Interviewer: What is the target, and where does the binder sit on it?

Designer: It is a SUKH-3 domain-containing protein from Clostridiaceae, possibly one domain of a longer chain. The site spans several loops and the neighbouring strand and helix residues. Everything said here about structure and binding is a computed prediction, with no assay behind it.

Interviewer: The target sequence is: MNIPNKVIECLTKSGWYSSRNIDISNYEEAYKSEGYKISETIIEFLKKFGGLDIIIPAFRRPECTDKVYIDPIRAINGIYRGNVLEYEERVGKSVVVIGETQNEQLVLIMDENGEVYAAFDNYLAKLGNNIYEALDTFCESKQPIEM

The starting design, a 72-residue minibinder, is: MTKEERRRLLKELSAASIAVAREGDEEAFEEVKRYVKELFGVDDFELRKDEDGIPFIVDKNGQLFFDAYFFR

Predicted complex (target, then binder):
């Protein structure tokens, strides 16, 4: 899979590197405490991307900037589990929250297969089949699949 | 501030922003300023609208921190 140059640039600026592998025991504890179940795919994602603050063009507003925090604890604290269960039903798969935008308006969620979605209130859209595609949706201002 | 109170304030901000964007409602703009201050602690912001009339709010550097799009 080719990762777009714009995505590589925003990741590198955030401090990401290909062999990144952080301790995620605090994330795992927070998920368990809140009743989330995480797949192996989600675990591997968090080891590589957890804790990053990624500057991107704002969602649907390419002339503006925003920031994505990959931070399960912050995301868990920003939304009730019950609201996430409603998104889970619409996705049709088990999901967890993985992050949010800087203004805390959009939550980022990931399903058991690593597919990424953006949500707020009744709004739900698929951003990509993995984190790289989701970041590219921001970087290239692509139309997401609204659900 | 609780999650429920934050959600309510965001809905109020959306409604006030729409009133400004569609009708130029000066009283609604005072509410926008109050809600932005309460939610984000910001006094210096710009309320814009897109071609569909949907309001959004940026800081002086162009960073987005509110978008009424998501309340549709």
């Amino acid at each position: 899979m080719n990762i777009p140059n714009k995505v590589i640039e925003c990741l590198t600026k955030s401090g990401w590197y290909s062999s990144r592998n952080i301790d995620i025991s605090n994330y795992e504890e927070a998920y368990k405490s809140e009743g989330y179940k995480i797949s192996e795919t989600i675990i591997e994602f968090l080891k590589k991307f957890g804790g990053l603050d990624i500057i991107i063009p704002a969602f649907r507003r390419p002339e503006c900037t925003d920031k994505v925090y990959i931070d399960p604890i912050r995301a868990i604290n920003g939304i009730y589990r019950g609201n996430v269960l409603e998104y889970e039903e619409r996705v049709g798969k088990s999901v967890v929250v993985i992050g949010e935008t800087q203004n805390e308006q959009l939550v980022l969620i990931m399903d058991e297969n690593g597919e990424v979605y953006a949500a707020f209130d009744n709004y739900l859209a698929k951003l990509g089949n993995n984190i790289y595609e989701a970041l590219d949706t921001f970087c290239e201002s692509k139309q997401p699949i609204e659900m | 501030m609780t999650k429920e109170e934050r959600r309510r304030l965001l809905k109020e901000l959306s409604a006030a922003s729409i009133a400004v964007a569609r009708e130029g409602d000066e009283e609604a703009f005072e509410e926008v300023k109050r809600y932005v201050k309460e939610l984000f602690g910001v006094d210096d912001f710009e309320l814009r609208k897109d071609e569909d009339g949907i309001p959004f709010i940026v800081d002086k550097n162009g960073q987005l921190f509110f978008d009424a799009y998501f309340f549709r």

How do they meet?

Designer: The binder's first helix reaches target Asn77 to Tyr80, Glu104 and Phe120. Its strands lie against target Arg61 and Cys64, a loop pairs with the backbone of target Thr65, and its aromatic tail rests around target Phe120 and Tyr123.

Interviewer: With that as the parent sequence, what do F56L, F65L, F66L and F70H do?

Designer: Together they are predicted to destabilize the complex. In the binder's second strand, Leu56 keeps target Arg61 but loses Cys64. In the third, Leu65 loses a backbone hydrogen bond to target Asn103, while position 66 stays peripheral. In the tail, the smaller, more polar His70 gives up target Gln105 and Phe120. Reduced nonpolar contact may be the cost.

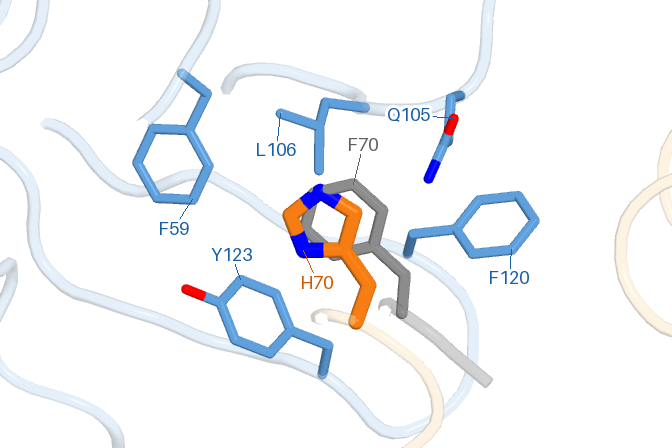
F70H beside target Phe59, Gln105, Leu106, Phe120 and Tyr123, with the old side chain gray, the new one orange and target residues blue. Throughout, dashed lines are the polar contacts of just the one model drawn; the text counts only contacts that most of the models share.

Interviewer: What about F65L with R72Q?

Designer: This mutant is predicted to be beneficial and becomes the parent sequence. The contacts don't explain why: Leu65 only grazes target Asn103, without the earlier hydrogen bond, and the binder's last residue has no lasting target contact as arginine or glutamine.

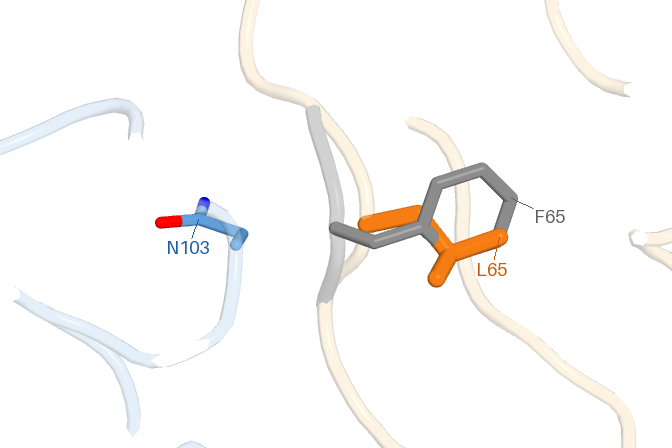
F65L beside target Asn103.

Interviewer: And K3M with D67Q?

Designer: The pair is predicted to be deleterious. In the first helix, Lys3 donates hydrogen bonds to the backbone of target Ile76, Asn77 and Ile79; methionine keeps only some packing. In the third strand, Gln67 bonds to target Phe59 and Glu104, but Asp67's salt bridge to target Arg61 disappears, as does binder Asp50's. Either missing charge could matter.

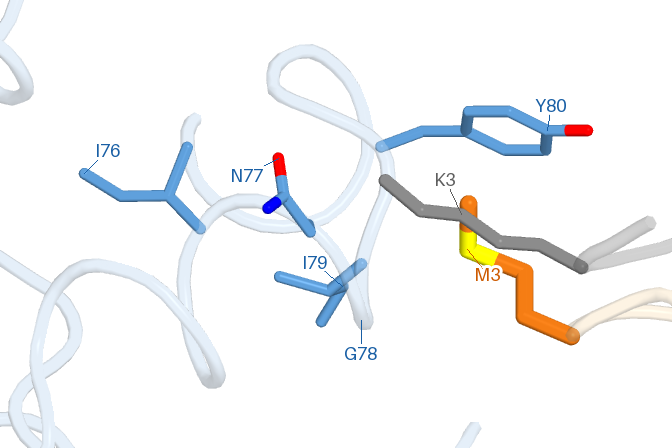
K3M beside target Ile76 to Tyr80.

Interviewer: How do R7Q and F56D fare?

Designer: They are predicted to destabilize the complex. Helix position 7 makes little contact either way. Asp56 replaces ring packing on target Arg61 and Cys64 with a salt bridge to Arg61, while binder Asp50 and Asp67 lose theirs. The new acid seems to compete for an arginine that already has partners.

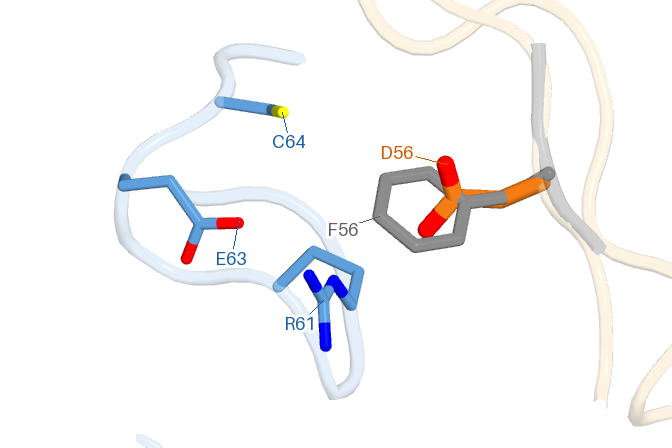
F56D beside target Arg61, Glu63 and Cys64.

Interviewer: What happens with R6F and I54L?

Designer: The effect is predicted to be neutral, so the parent sequence stays. Phe6, in the first helix, still lies against target Glu104, but loses arginine's salt bridge there and its hydrogen bond to target Asn103. Strand position 54 just brushes target Arg61 in both forms. Those polar contacts appear dispensable here.

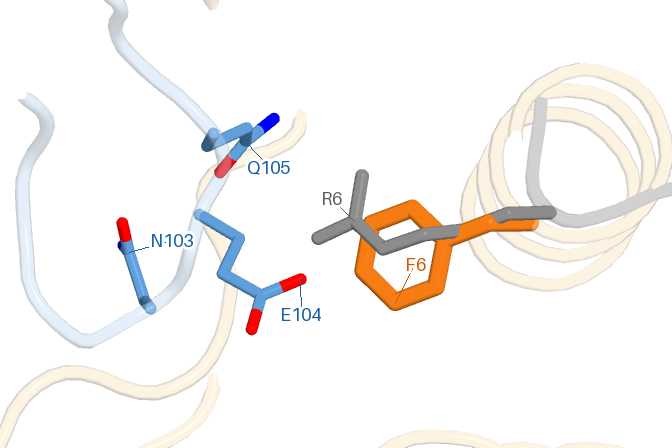
R6F beside target Asn103, Glu104 and Gln105.

Interviewer: What of K3R, D50K, F56M and Y69K?

Designer: That combination is predicted to be strongly deleterious. No reliable placement emerges, so I can't describe new contacts. In the parent sequence, Lys3 holds the target backbone around Ile79, Asp50 and Phe56 meet target Arg61, and tail residue Tyr69 lies on target Arg60 and Tyr123. Lysines near those arginines plausibly cause repulsion.

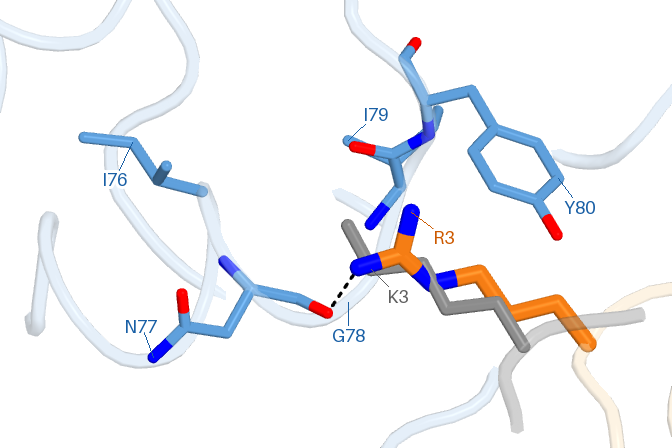
K3R with target Ile76 to Tyr80.

Interviewer: And F56L with L64F?

Designer: They are predicted to destabilize the complex greatly. Leu56 again loses target Cys64. In the binder's loop, Phe64 keeps target Ala58 and trades Arg61 for Asp66, but loses the backbone hydrogen bond to target Thr65. Weakening these neighbouring contacts together may loosen this edge of the interface.

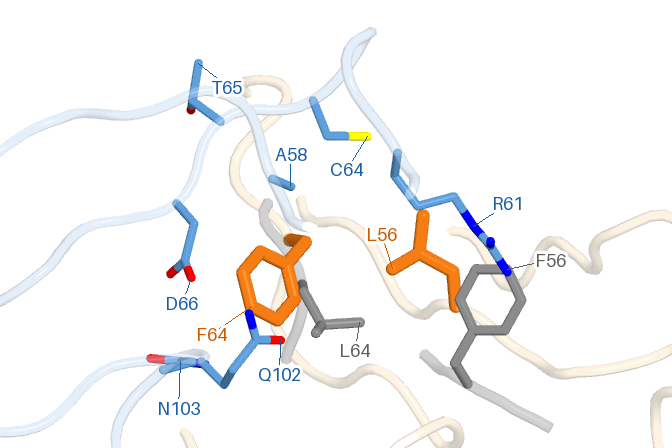
L64F and F56L near target Ala58, Arg61, Cys64, Thr65 and Asp66.

Interviewer: What do K3D, E4R, D67F and F71S give?

Designer: This mutant is predicted to be highly deleterious, and the binder shifts position. Asp3 cannot donate lysine's hydrogen bonds, although neighbouring Arg4 gains one to the backbone of target Ile79. Phe67 rests on target Arg60 and Glu104 without the salt bridge to Arg61, and tail residue Ser71 still touches target Phe120. Losing the charged anchors may explain the shift.

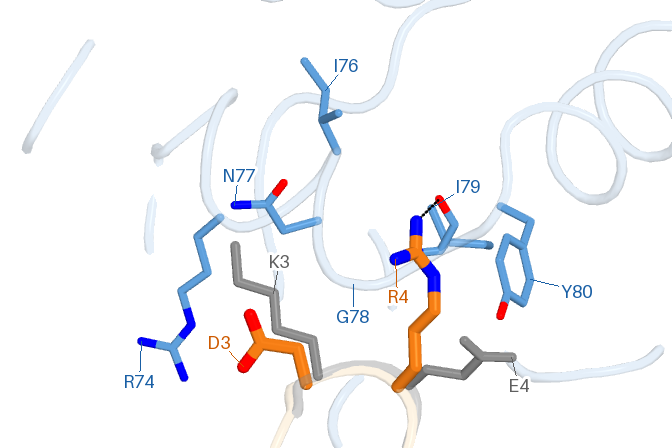
K3D and E4R near target Arg74 and Ile76 to Tyr80, with the old binder laid onto the new pose.

Interviewer: How about K3S, F56L, L65Y and F66E?

Designer: These are predicted to destabilize the complex severely. Short Ser3 reaches only target Gly78, Leu56 lacks target Cys64, and Glu66 loses the ring's packing on target Gln105. Binder Phe71 also leaves target Phe120. Tyr65 restores the backbone bond to target Asn103, apparently without offsetting the losses.

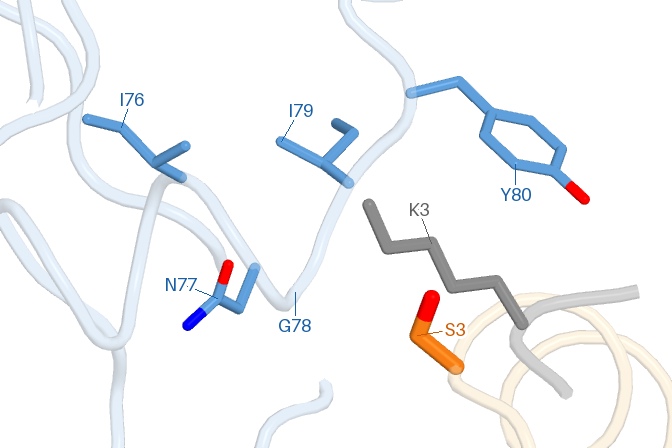
K3S beside target Ile76 to Tyr80.

Interviewer: And F40L, F66W, Y69F and F71A?

Designer: The set is predicted to be very deleterious. Position 40, in the second helix, stays marginal, and Trp66 still meets target Gln105. Phe69 keeps its packing but lacks the hydroxyl that bonds to target Glu146, while Ala71 hardly reaches target Phe120. The tail's weaker hold is a possible cause, though binder Phe56 also loses target Cys64.

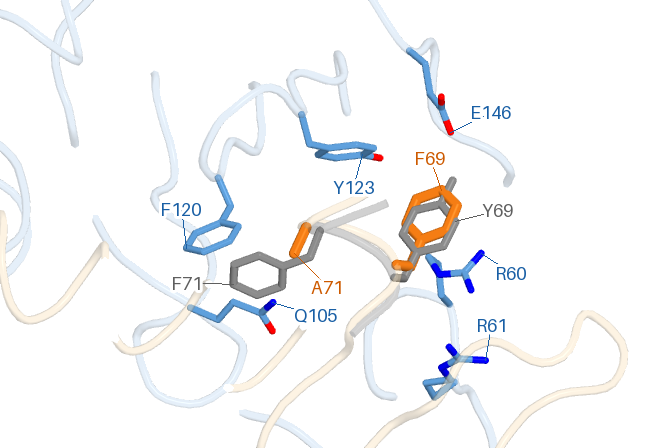
Y69F and F71A near target Arg60, Phe120, Tyr123 and Glu146.

Interviewer: What about G62E and Q63N?

Designer: These loop mutations are predicted to stabilize the complex, and both enter the parent sequence. Glu62 keeps glycine's backbone bond to target Thr65, while the shorter Asn63 loses a hydrogen bond to target Gln102. Nothing in those contacts accounts for the gain.

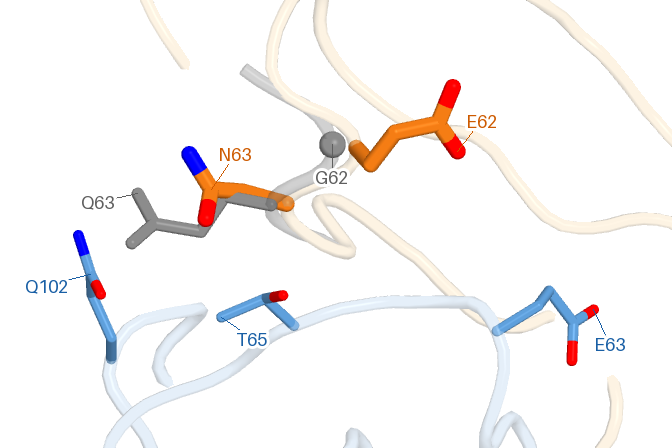
G62E and Q63N near target Glu63, Thr65 and Gln102.

Interviewer: What do E4N and F71V do?

Designer: They are predicted to be neutral and aren't kept. Asn4 lies on target Tyr80 as glutamate does, and Val71 takes over the ring's contact with target Phe120. Elsewhere, binder Lys11 gains a salt bridge to target Asp121, while binder Val58 loses target Cys64.

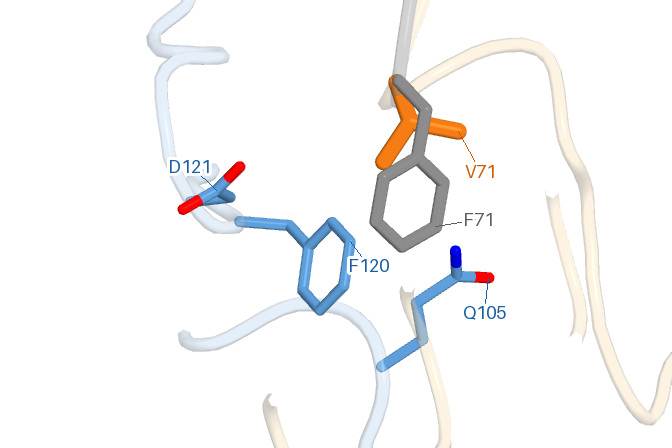
F71V beside target Gln105, Phe120 and Asp121.

Interviewer: And E4N and F71V together with A19G and F40Y?

Designer: This mutant is predicted to be beneficial and becomes the parent sequence. Asn4 and Val71 behave as before, and binder Lys11 again pairs with target Asp121. The comparison points to A19G, F40Y or both, at least in this setting. Yet Gly19, in the first helix, has no persistent target contact, and Tyr40 only skims target Asn103, so the reason is unclear.

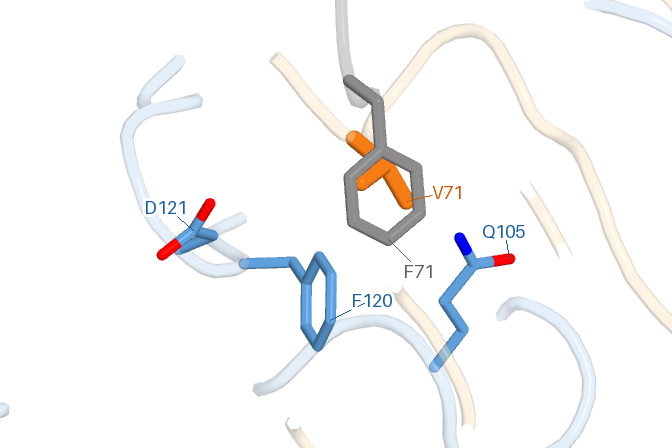
F71V beside target Gln105, Phe120 and Asp121.

Interviewer: How do E62Q and F70N fare?

Designer: They are predicted to destabilize the complex. Gln62 preserves the backbone bond to target Thr65. Asn70 gains a hydrogen bond to target Gln105 and keeps Leu106 and Tyr123, but abandons Phe59, Arg60 and Gln102. As with histidine, a smaller polar residue seems to fill this largely hydrophobic spot poorly.

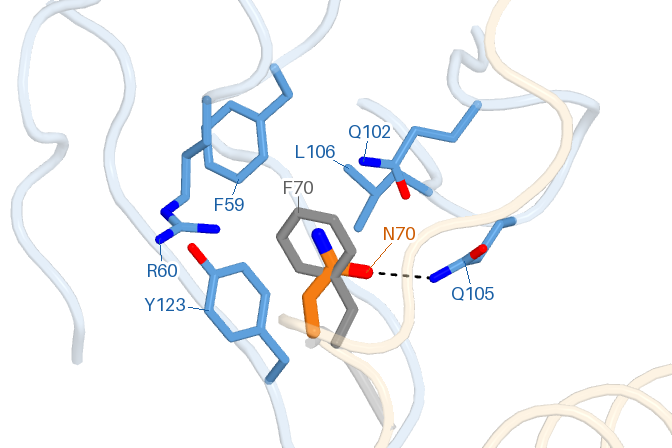
F70N among target Phe59, Arg60, Gln102, Gln105, Leu106 and Tyr123.

Interviewer: What about L10R and D50M?

Designer: The pair is predicted to be strongly deleterious. In the first helix, Arg10 swaps leucine's packing on target Phe120 for a salt bridge to target Glu104. In the first strand, Met50 loses aspartate's salt bridges to target Arg60 and Arg61. Binder Asp52 picks up both arginines, but the new ion pairs apparently don't compensate.

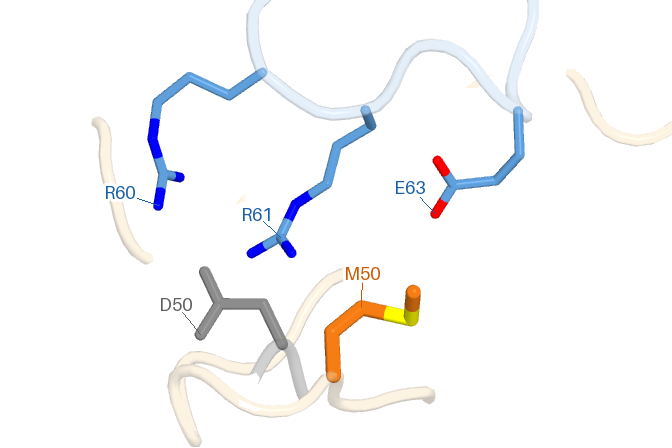
D50M beside target Arg60, Arg61 and Glu63.

Interviewer: And K3V with L64F?

Designer: They are predicted to destabilize the complex. Val3 retains packing on target Gly78 to Tyr80 but cannot hydrogen-bond to the backbone through its side chain. Phe64 keeps the bond to target Thr65 this time and adds contact with target Arg61, Asp66 and Asn103. Losing Lys3 may be the cost, though both mutants carrying Phe64 fall short.

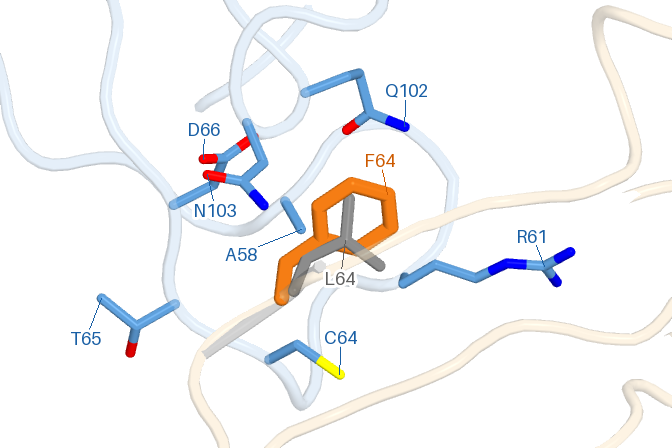
L64F near target Ala58, Arg61, Thr65, Asp66, Gln102 and Asn103.

Interviewer: Which design comes out best overall?

Designer: The one carrying E4N, A19G, F40Y, G62E, Q63N, F65L, F71V and R72Q. It is predicted to form a much more stable complex than the start, with a confidently modelled interface.

Its sequence is: MTKNERRRLLKELSAASIGVAREGDEEAFEEVKRYVKELYGVDDFELRKDEDGIPFIVDKNENLLFDAYFVQ

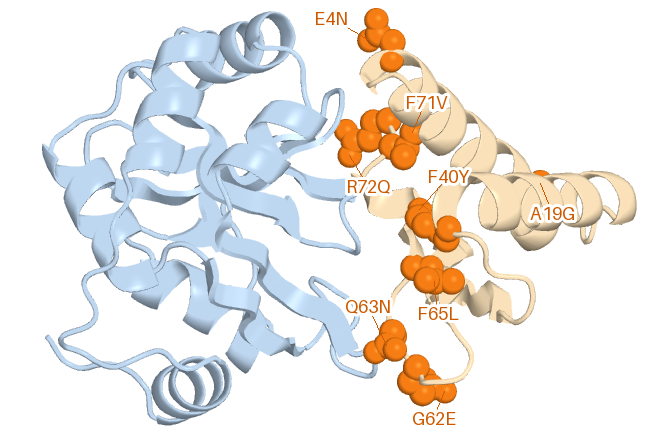
The final complex, with the target pale blue, the binder pale orange and side chains that differ from the start as orange spheres.

Interviewer: So what does this target want from a binder?

Designer: The predictions favor lysine at binder position 3, donating hydrogen bonds to the target backbone around Ile76 and Ile79. Target Arg60 and Arg61 suit the acids at binder positions 50 and 67, with Phe56 covering target Arg61 and Cys64. The binder's loop should pair with the backbone of target Thr65, keeping leucine at 64.

Target Phe59, Leu106 and Tyr123 suit the binder's Phe70, with Tyr69 alongside bonding to target Glu146. Target Phe120 takes hydrophobic residues at binder positions 10 and 71, where valine suffices at the latter, and target Asp121 pairs with binder Arg7 and Lys11.

The predictions disfavor replacing Lys3, putting positive charge near the target's arginines, and trading hydrophobic packing for polar contacts at binder positions 10, 56 or 70. Since these mutations all come in groups, each preference is an inference.